Nanobody substitutions at a mixed greasy and basic site on the Neisseria ribonuclease P protein

The site considered here poses two chemical problems at once. Its centre is an exposed strand surface of small and medium hydrophobic side chains, which calls for close-fitting nonpolar contact. Its margins are rich in lysine and arginine, which call for acidic partners. A binder must satisfy both without placing a charge where grease is needed, or the reverse. The target is the protein component of ribonuclease P from Neisseria, a partner of the catalytic RNA that matures transfer RNA. The binder is a nanobody. No laboratory measurements were used: the structures and the binding outcomes alike are computational predictions.

Target sequence: MQVLQSDINPYGHARLGLVVGKKAAKRANERNYMKRVIREWFRCHKNELPPRDFVVRVKQRFDRSSFTEARRELAQLMLSQKS

Starting nanobody sequence: EVQLQASGGGLVQAGGSLRLSCAASGRTSRIATMAWFRQAPGKEREFVTAILWKFGPTSYTDSVKGRFTISRDNAKNTVYLEMNSLKPEDTAVYYCATSGELIDLDDGPLSSYAYWGQGTQVTVSS

Structure prediction before any mutation:
């Protein structure tokens, strides 16, 4: 996964954008699964995030078998640097 | 509020190219997403492409992938649609639209876009 961040936004809280294209998974249900995993992580950790806009780009498909690894990577990318 | 002006349409033969422009004015500092839609006669308006304005990531509908390129000029508050290898089925009125929200680029519905341009006609002859 790749995470892009804005500067501090004017909204006072973290916002999430998703880029989950057919390069990552051709089937819509596979893309929707990955979006749901990322959105749920964001909902649970929103209060730990600075008031920036975050864009999560999925480059490679993950599924139920790689769920734990995907969430670990997401946490590392989202929480690792705040400046 | 934001005003959008689309331009650059015209008549072109199949296999040809056109470049569309969409200039934004007004309260442009809050623009998060810019998109192109199109509407062929007798059909519903459909998604063509979008860009996350300040970030750069783009998305394209399958039928234009590899042929169309969206780009931006943030200094001019303008997005471009470079259309190559045009086909008769690309004939439509092309609309630009904008949102202040970060939206999913894959399937952004029409209702996600708050401001719309007038549209510019693209006609591709066989």
């Amino acid at each position: 996964m790749q995470v892009l961040q804005s500067d501090i936004n004017p909204y006072g809280h973290a916002r999430l954008g998703l880029v989950v294209g057919k390069k990552a998974a051709k089937r819509a249900n596979e893309r929707n699964y990955m979006k749901r995993v990322i959105r749920e992580w964001f909902r649970c950790h929103k209060n730990e995030l600075p008031p920036r806009d975050f864009v999560v780009r999925v480059k490679q498909r993950f599924d139920r078998s790689s769920f734990t690894e995907a969430r670990r990577e997401l946490a590392q990318l989202m929480l690792s640097q705040k400046s | 509020e934001v005003q959008l002006q689309a331009s650059g349409g015209g008549l072109v033969q199949a296999g040809g190219s056109l470049r569309l422009s969409c200039a934004a004015s007004g309260r442009t500092s809050r623009i998060a997403t810019m998109a192109w839609f199109r509407q062929a006669p007798g059909k519903e308006r459909e998604f063509v492409t979008a860009i996350l304005w300040k970030f750069g990531p783009t998305s394209y509908t399958d039928s234009v992938k590899g042929r169309f390129t969206i780009s931006r000029d943030n200094a001019k508050n303008t997005v471009y649609l470079e259309m190559n290898s045009l086909k008769p089925e690309d004939t439509a009125v092309y609309y630009c639209a904008t949102s202040g929200e970060l939206i999913d680029l894959d399937d952004g519905p029409l209702s996600s876009y708050a401001y719309w341009g007038q549209g510019t006609q693209v006609t591709v002859s066989s």

Residues are numbered sequentially along each chain shown, not by an antibody scheme. On the target, the nonpolar surface includes Leu4, Leu16, Leu18, Val19 and Val55, with Asp53 beside it; the basic residues include Arg15, Lys22, Lys35 and Arg39. In the starting model, Phe55 of the nanobody's CDR2 lay against Leu4, Gln5, Ser6, Asp53 and Val55 of the target. Leu102 in CDR3 covered Arg15, Leu16, Gly17 and Asp53, while the binder's Asp62, Asp104 and Asp106 paired with basic residues. Each variant below was compared with the parent, meaning the best design up to that point.

The first variant carried Leu52→Phe/Pro57→Leu, both in CDR2. In the starting design, Leu52 touched the target's Val55 and Pro57 touched Leu4. It seems that Leu52→Phe/Pro57→Leu, when placed in the parent, was highly favorable to predicted binding, and the variant became the new parent. Phe52 now reached Gly17, Val19 and Val55 of the target, and Leu57 kept the contact with Leu4. Backbone hydrogen bonds also appeared between the binder's Ile103 and Leu105 and the target's Leu18, while Leu102 lost Arg15. The larger aromatic ring probably covered more of the nonpolar strand surface, although the pair was not separated.

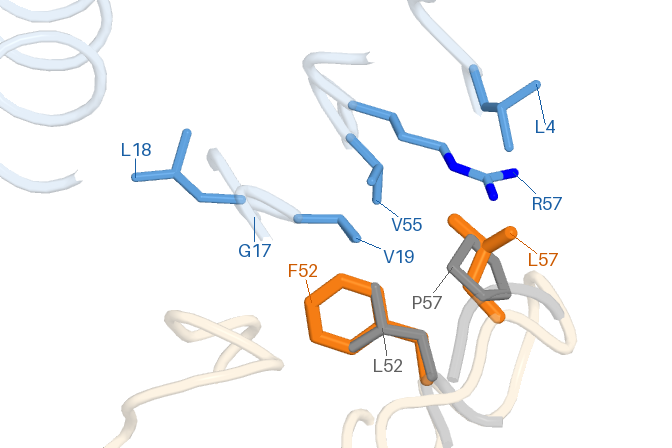
Close-up of Leu52→Phe/Pro57→Leu, with the old side chains in gray, the new ones in orange and the target's residues, including Leu4, Gly17, Val19 and Val55, in blue. Only one of the repeated predictions is pictured each time, with dashes for its possible hydrogen bonds; only those that persist from model to model count as bonds in the text.

The next variant tested Glu101→Asp in CDR3, where Glu101 formed a salt bridge with the target's Arg15. When Glu101→Asp was put into the parent, predicted affinity for the target held about level, and the parent was retained. Asp101 made the same salt bridge. The shorter side chain kept its negative charge, which is probably why little changed.

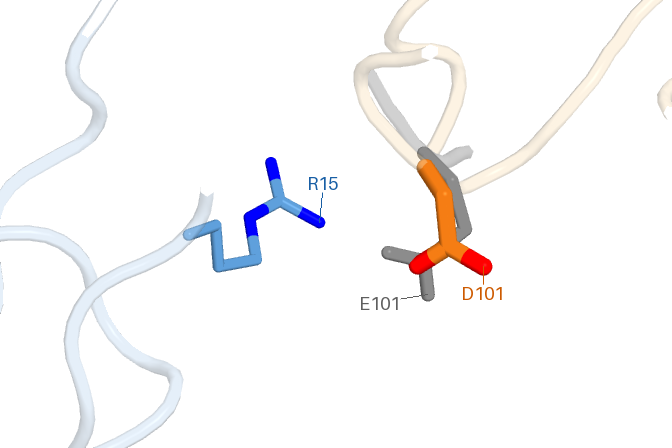
Close-up of Glu101→Asp, with the target's Arg15.

Pro109→Arg changed a CDR3 residue that had no steady contact with the target. The predicted binding outlook for Pro109→Arg was positive, a plain improvement, and the substitution was carried forward. Arg109 had no steady target contact either. The gain therefore cannot be read from the interface, and an added positive charge is not an obvious attraction for so basic a site. An effect within the loop is possible but was not shown.

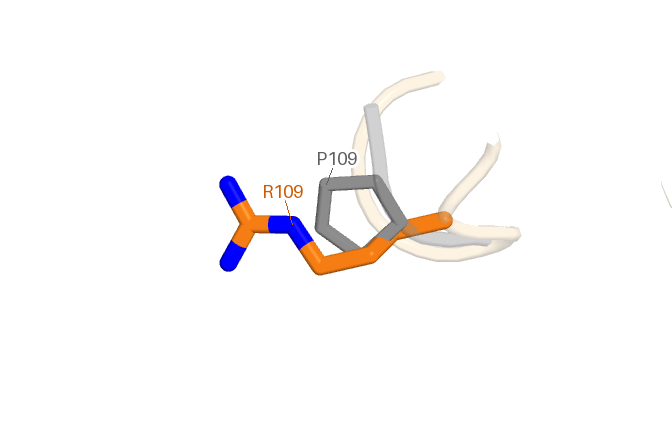
Close-up of Pro109→Arg; no target residue is close enough to be drawn.

Ser99→Thr lay near the start of CDR3, again at a position without a steady target contact. Relative to the parent, Ser99→Thr made the modelled interaction with the target stronger, by a plain margin, and the variant became the parent. Thr99 remained out of contact. Threonine keeps the hydroxyl of serine and adds a methyl group, but the contacts do not reveal why that should help.

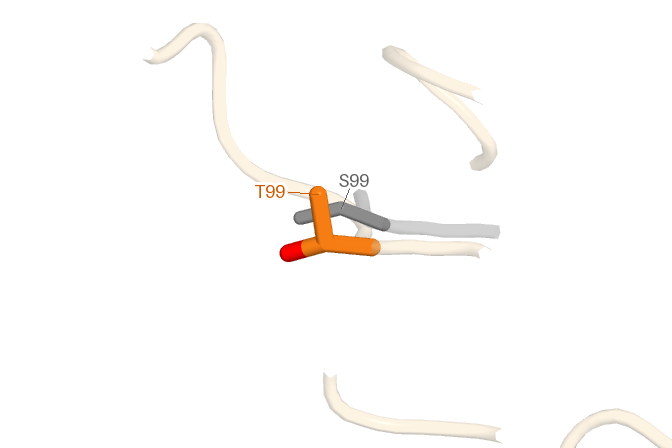
Close-up of Ser99→Thr; no target residue is close enough to be drawn.

Leu57→Asp returned to CDR2. In the parent, Leu57 rested against Leu4 and Val19 of the target. It was Leu57→Asp whose consequences were computed here: predicted binding worsened greatly, and the parent stood. Asp57 still touched Val19 and gained a salt bridge with the target's Arg57, but contact with Leu4 was gone. The new ion pair evidently did not compensate in the model, probably because a charged side chain suits this nonpolar patch poorly.

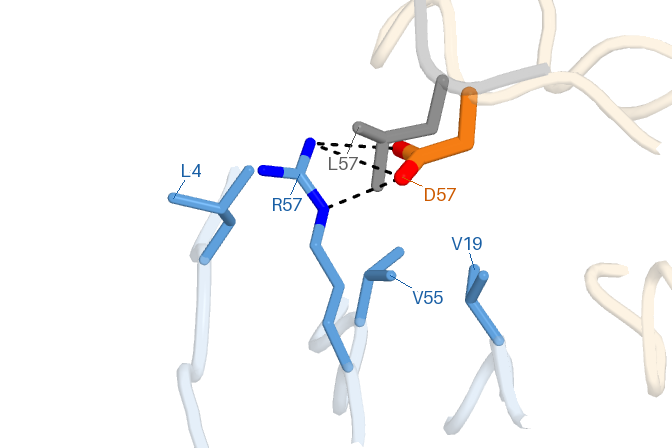
Close-up of Leu57→Asp, with Leu4, Val19, Val55 and Arg57 of the target.

Leu102→Ile was a subtle change in CDR3, where Leu102 covered the target's Arg15, Leu16 and Asp53. It seems that Leu102→Ile, when placed in the parent, was unfavorable to predicted binding, and it was not kept. Ile102 held on to Leu16 and Asp53 and picked up Gly17, but it lost Arg15. The two side chains are equally greasy and differ in shape, so the likely cause is a poorer fit rather than a loss of hydrophobic character.

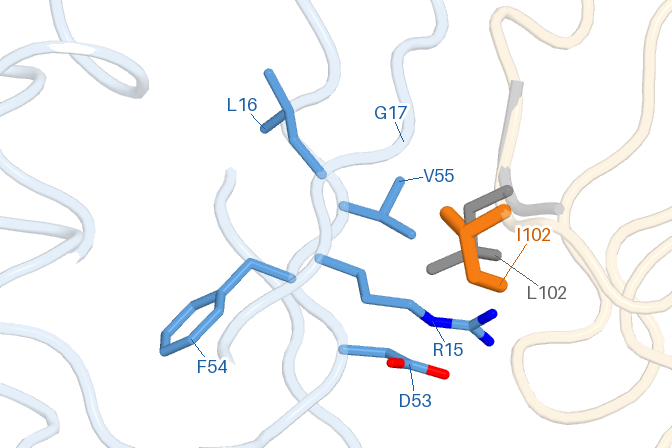
Close-up of Leu102→Ile, with target residues including Arg15, Leu16, Gly17 and Asp53.

A double variant, Phe52→Ser/Asp104→Phe, altered both the greasy and the acidic parts of the binder. Phe52 covered Gly17, Val19 and Val55 of the target, and Asp104 touched Lys35 and formed a salt bridge with it. When Phe52→Ser/Asp104→Phe was put into the parent, predicted affinity for the target fell steeply, and the parent was retained. The model no longer gave a reliable placement for the binder, so no new contacts can be described. Serine is too small and polar to replace the ring, and phenylalanine cannot pair with lysine through charge. Either loss might be responsible, and this variant cannot divide the blame.

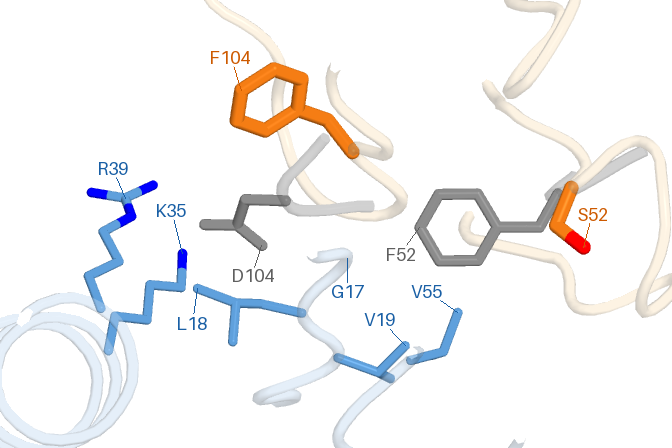
Close-up of Phe52→Ser/Asp104→Phe, with target residues including Gly17, Val19, Lys35, Arg39 and Val55.

Gly100→Asn was placed in CDR3, where the backbone of Gly100 hydrogen-bonded to the target's Arg15. The predicted binding outlook for Gly100→Asn was neutral, and the parent did not change. Asn100 kept the hydrogen bond. Because the binder's backbone makes that bond, it need not depend on the side chain, which probably explains the tolerance.

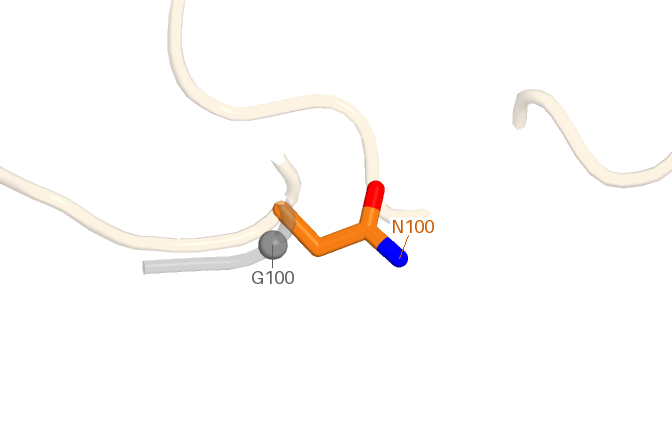
Close-up of Gly100→Asn; no target residue is close enough to be drawn.

Ala114→Ser sat toward the end of CDR3, at a position with no steady target contact. Relative to the parent, Ala114→Ser made the modelled interaction neither stronger nor weaker, and it was not carried forward. Ser114 also stayed clear of the target. A small residue had replaced another small one away from the interface, so a negligible effect is unsurprising.

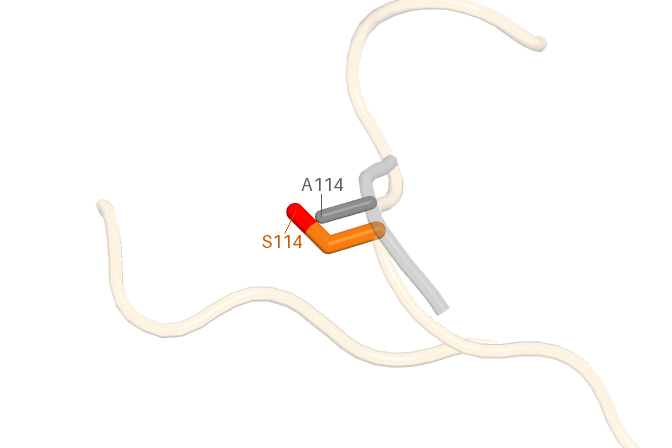
Close-up of Ala114→Ser; no target residue is close enough to be drawn.

Arg30→Asp reversed a charge in CDR1, where Arg30 lay against the target's Tyr11. It was Arg30→Asp whose consequences were computed next: predicted binding held about level, and the parent remained in place. Asp30 had only marginal contact with Tyr11. The loss of most of this contact at so little predicted cost suggests that Arg30 contributed little.

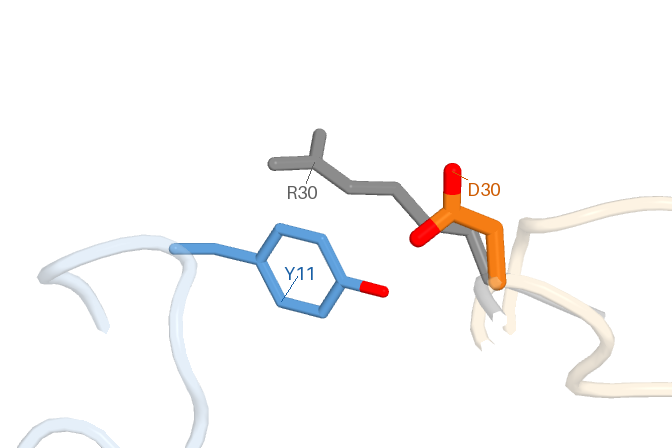
Close-up of Arg30→Asp, with the target's Tyr11.

Phe55→Val shortened a central CDR2 side chain that touched Leu4, Gln5, Ser6, Asp53 and Val55 of the target. It seems that Phe55→Val, when placed in the parent, was unfavorable to predicted binding, and the parent was kept. Val55 of the binder retained Leu4 and the target's own Val55 but no longer reached Gln5, Ser6 or Asp53. Valine is nonpolar but much smaller than phenylalanine, so reduced coverage is the likely reason.

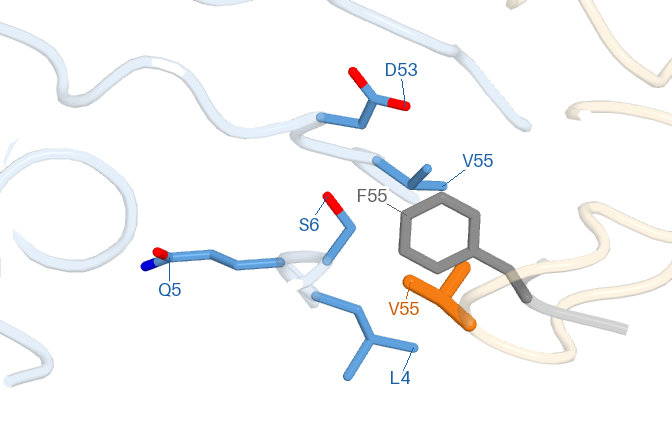
Close-up of Phe55→Val, with Leu4, Gln5, Ser6, Asp53 and Val55 of the target.

Phe52→Ile/Ile103→Trp combined a CDR2 change with one in CDR3. Phe52 contacted the target's Gly17, Val19 and Val55, and Ile103 shared a backbone-to-backbone hydrogen bond with Leu18. When Phe52→Ile/Ile103→Trp was put into the parent, predicted affinity for the target dropped heavily, and the variant was set aside. The binder again had no dependable modelled placement, which leaves no new contacts to interpret. The loss of the ring at 52 and the added bulk at 103 are both plausible causes, and they were not separated here.

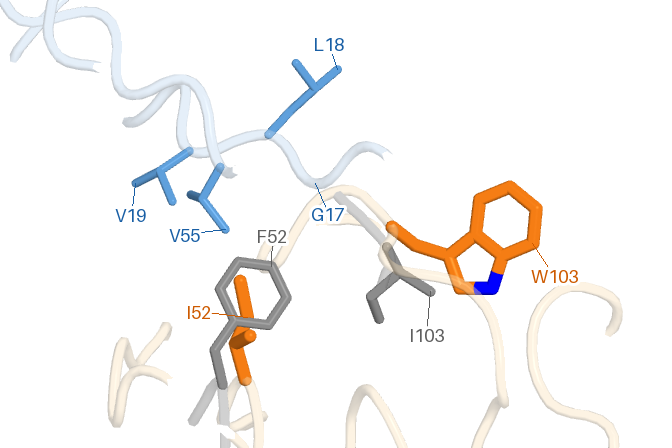
Close-up of Phe52→Ile/Ile103→Trp, with Gly17, Leu18, Val19 and Val55 of the target.

Gly100→Asn/Leu110→Glu/Ser112→Tyr placed three substitutions in CDR3. Gly100 supplied the backbone hydrogen bond to the target's Arg15, while Leu110 and Ser112 had no steady target contact. The predicted binding outlook for Gly100→Asn/Leu110→Glu/Ser112→Tyr was positive, a plain gain, and all three were carried forward. Asn100 preserved the hydrogen bond, and Glu110 and Tyr112 remained without steady contacts. Since Gly100→Asn alone had been neutral in the same parent, the gain probably needed one or both of the other changes. The contacts do not show how they acted.

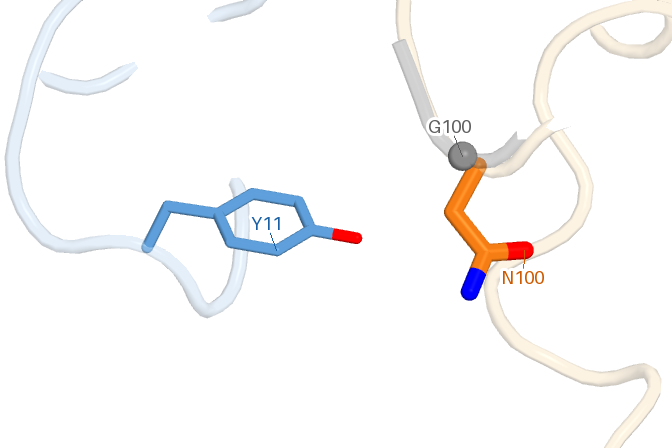
Close-up of Gly100→Asn from the triple variant, with the target's Tyr11.

Phe55→Val/Leu105→Phe revisited position 55 together with a CDR3 change. Phe55 had the same five target contacts as before, and Leu105 touched Val19 and shared a backbone hydrogen bond with Leu18. Relative to the parent, Phe55→Val/Leu105→Phe made the modelled interaction much weaker, and the parent was retained. Binder residue Val55 kept Leu4, Gln5 and Ser6 but lost Asp53 and the target's Val55, whereas Phe105 preserved both contacts of Leu105. Elsewhere, Asp62 lost its salt bridge with Lys22, and Asp106 exchanged hydrogen bonds to the backbone of Val20 and Gly21 for salt bridges with Arg31 and Lys35. The smaller side chain at 55 probably contributed, as it had been unfavorable alone, but the share due to Phe105 is unknown.

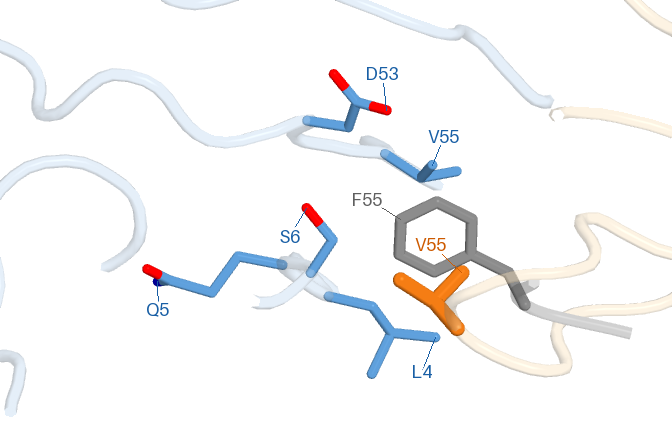
Close-up of Phe55→Val from the double variant, with Leu4, Gln5, Ser6, Asp53 and Val55 of the target.

Phe52→Ala removed the CDR2 ring without any accompanying substitution. Phe52 had been in contact with Gly17, Val19 and Val55 of the target. It was Phe52→Ala whose consequences were computed: predicted binding worsened greatly, and the parent stood. Ala52 had no steady target contact. Leu57 also lost Val19, Asp62 lost its salt bridge with Lys22, and Ile103 lost its hydrogen bond with Leu18, while Leu102 gained Gly17. Alanine is nonpolar but small, so the likely problem was the missing bulk of the ring.

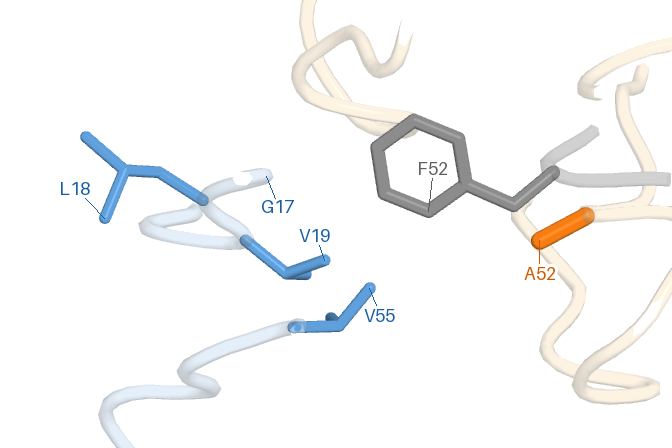
Close-up of Phe52→Ala, with Gly17, Leu18, Val19 and Val55 of the target.

Phe52→Asn tested a polar side chain at the same place, against the same three target residues. It seems that Phe52→Asn, when placed in the parent, was strongly unfavorable to predicted binding, and it was rejected. Asn52 kept only a marginal contact with the target's Val55. Leu102 gained Gly17, but Phe55 lost Asp53. Asparagine is both smaller and more polar than phenylalanine, a poor match for a nonpolar surface.

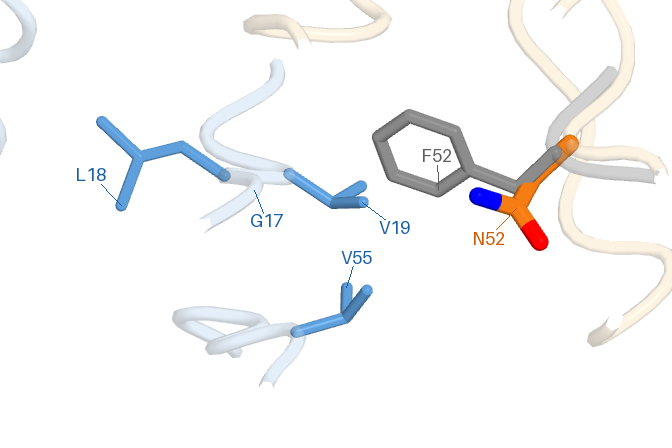
Close-up of Phe52→Asn, with Gly17, Leu18, Val19 and Val55 of the target.

Arg30→Lys/Phe55→Tyr/Leu102→Tyr changed all three recognition loops. Arg30 touched the target's Pro10 and Tyr11; Phe55 covered Leu4, Gln5, Ser6, Asp53 and Val55; and Leu102 covered Arg15, Leu16 and Asp53. When Arg30→Lys/Phe55→Tyr/Leu102→Tyr was put into the parent, predicted affinity for the target fell sharply, and the parent was kept. Lys30 had only slight contact with Pro10 and Tyr11. Tyr55 retained Leu4 and Val55 and hydrogen-bonded to the backbone of Ser6, while Tyr102 lost Arg15 and Leu16, kept Asp53 and added Val55. The larger, more polar tyrosine at 102 may have fitted poorly, but the three effects cannot be separated.

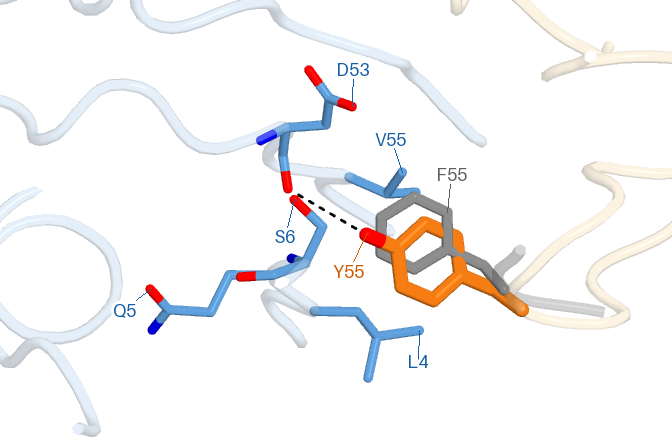
Close-up of Phe55→Tyr from the triple variant, with Leu4, Gln5, Ser6, Asp53 and Val55 of the target.

Ile103→Val made a small reduction in CDR3, where Ile103 shared its backbone hydrogen bond with the target's Leu18. The predicted binding outlook for Ile103→Val was neutral, and the parent remained the best design. Val103 kept that hydrogen bond, and Leu102 gained contact with Gly17. The side chains are similar, and the retained bond belongs to the backbone, so tolerance is a reasonable expectation.

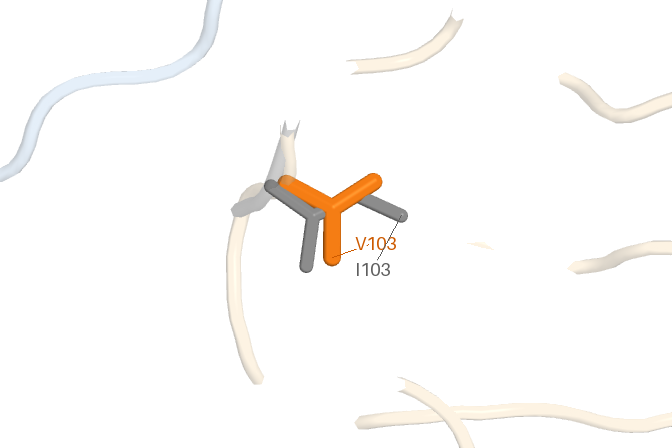
Close-up of Ile103→Val; no target residue is close enough to be drawn.

The best design overall was therefore the variant that introduced Gly100→Asn/Leu110→Glu/Ser112→Tyr, on top of Leu52→Phe/Pro57→Leu, Pro109→Arg and Ser99→Thr. It was predicted to bind far better than the starting nanobody, with a confidently modelled interface.

Final nanobody sequence: EVQLQASGGGLVQAGGSLRLSCAASGRTSRIATMAWFRQAPGKEREFVTAIFWKFGLTSYTDSVKGRFTISRDNAKNTVYLEMNSLKPEDTAVYYCATTNELIDLDDGRESYYAYWGQGTQVTVSS

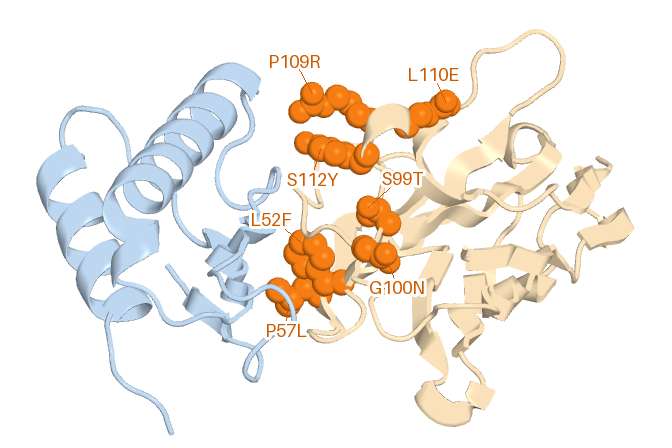
The whole final complex, with the target in pale blue, the binder in pale orange and the side chains that differ from the start shown as orange spheres.

Taken together, the predictions favor a binder that fills the target's nonpolar strand surface with well-fitted hydrophobic side chains and keeps its acidic groups for the basic margin. Position 52 carried the clearest demand. Phenylalanine was favored there, and alanine and asparagine were each strongly unfavorable on their own; serine and isoleucine also appeared in much weaker variants, but only beside a second substitution. Position 55 likewise favored phenylalanine over the smaller valine, while tyrosine was seen only within an unfavorable triple. At position 57 leucine was much preferred to aspartate, so a new salt bridge is not a sufficient reason to put a charge into this patch. Position 102 favored leucine over isoleucine, a sign that shape matters there as well as greasiness.

Along CDR3, backbone hydrogen bonds to Arg15 and Leu18 allowed some freedom in the side chains: glycine and asparagine were about equal at 100, as were isoleucine and valine at 103. An acidic residue suits position 101, facing Arg15, and aspartate served as well as glutamate. Asp104, facing Lys35 and Arg39, is sensibly kept, although its importance was never isolated. Asp62 and Asp106 also made polar contacts with the target but were not themselves changed. Arg30 appears open to replacement.

The changes at 99 and 109, and the set that included 110 and 112, improved the predictions without steady target contacts, so positions beyond the interface deserve testing even when no mechanism is visible. What the predictions advise against is a small or polar residue at 52, a shortened side chain at 55 and a negative charge at 57.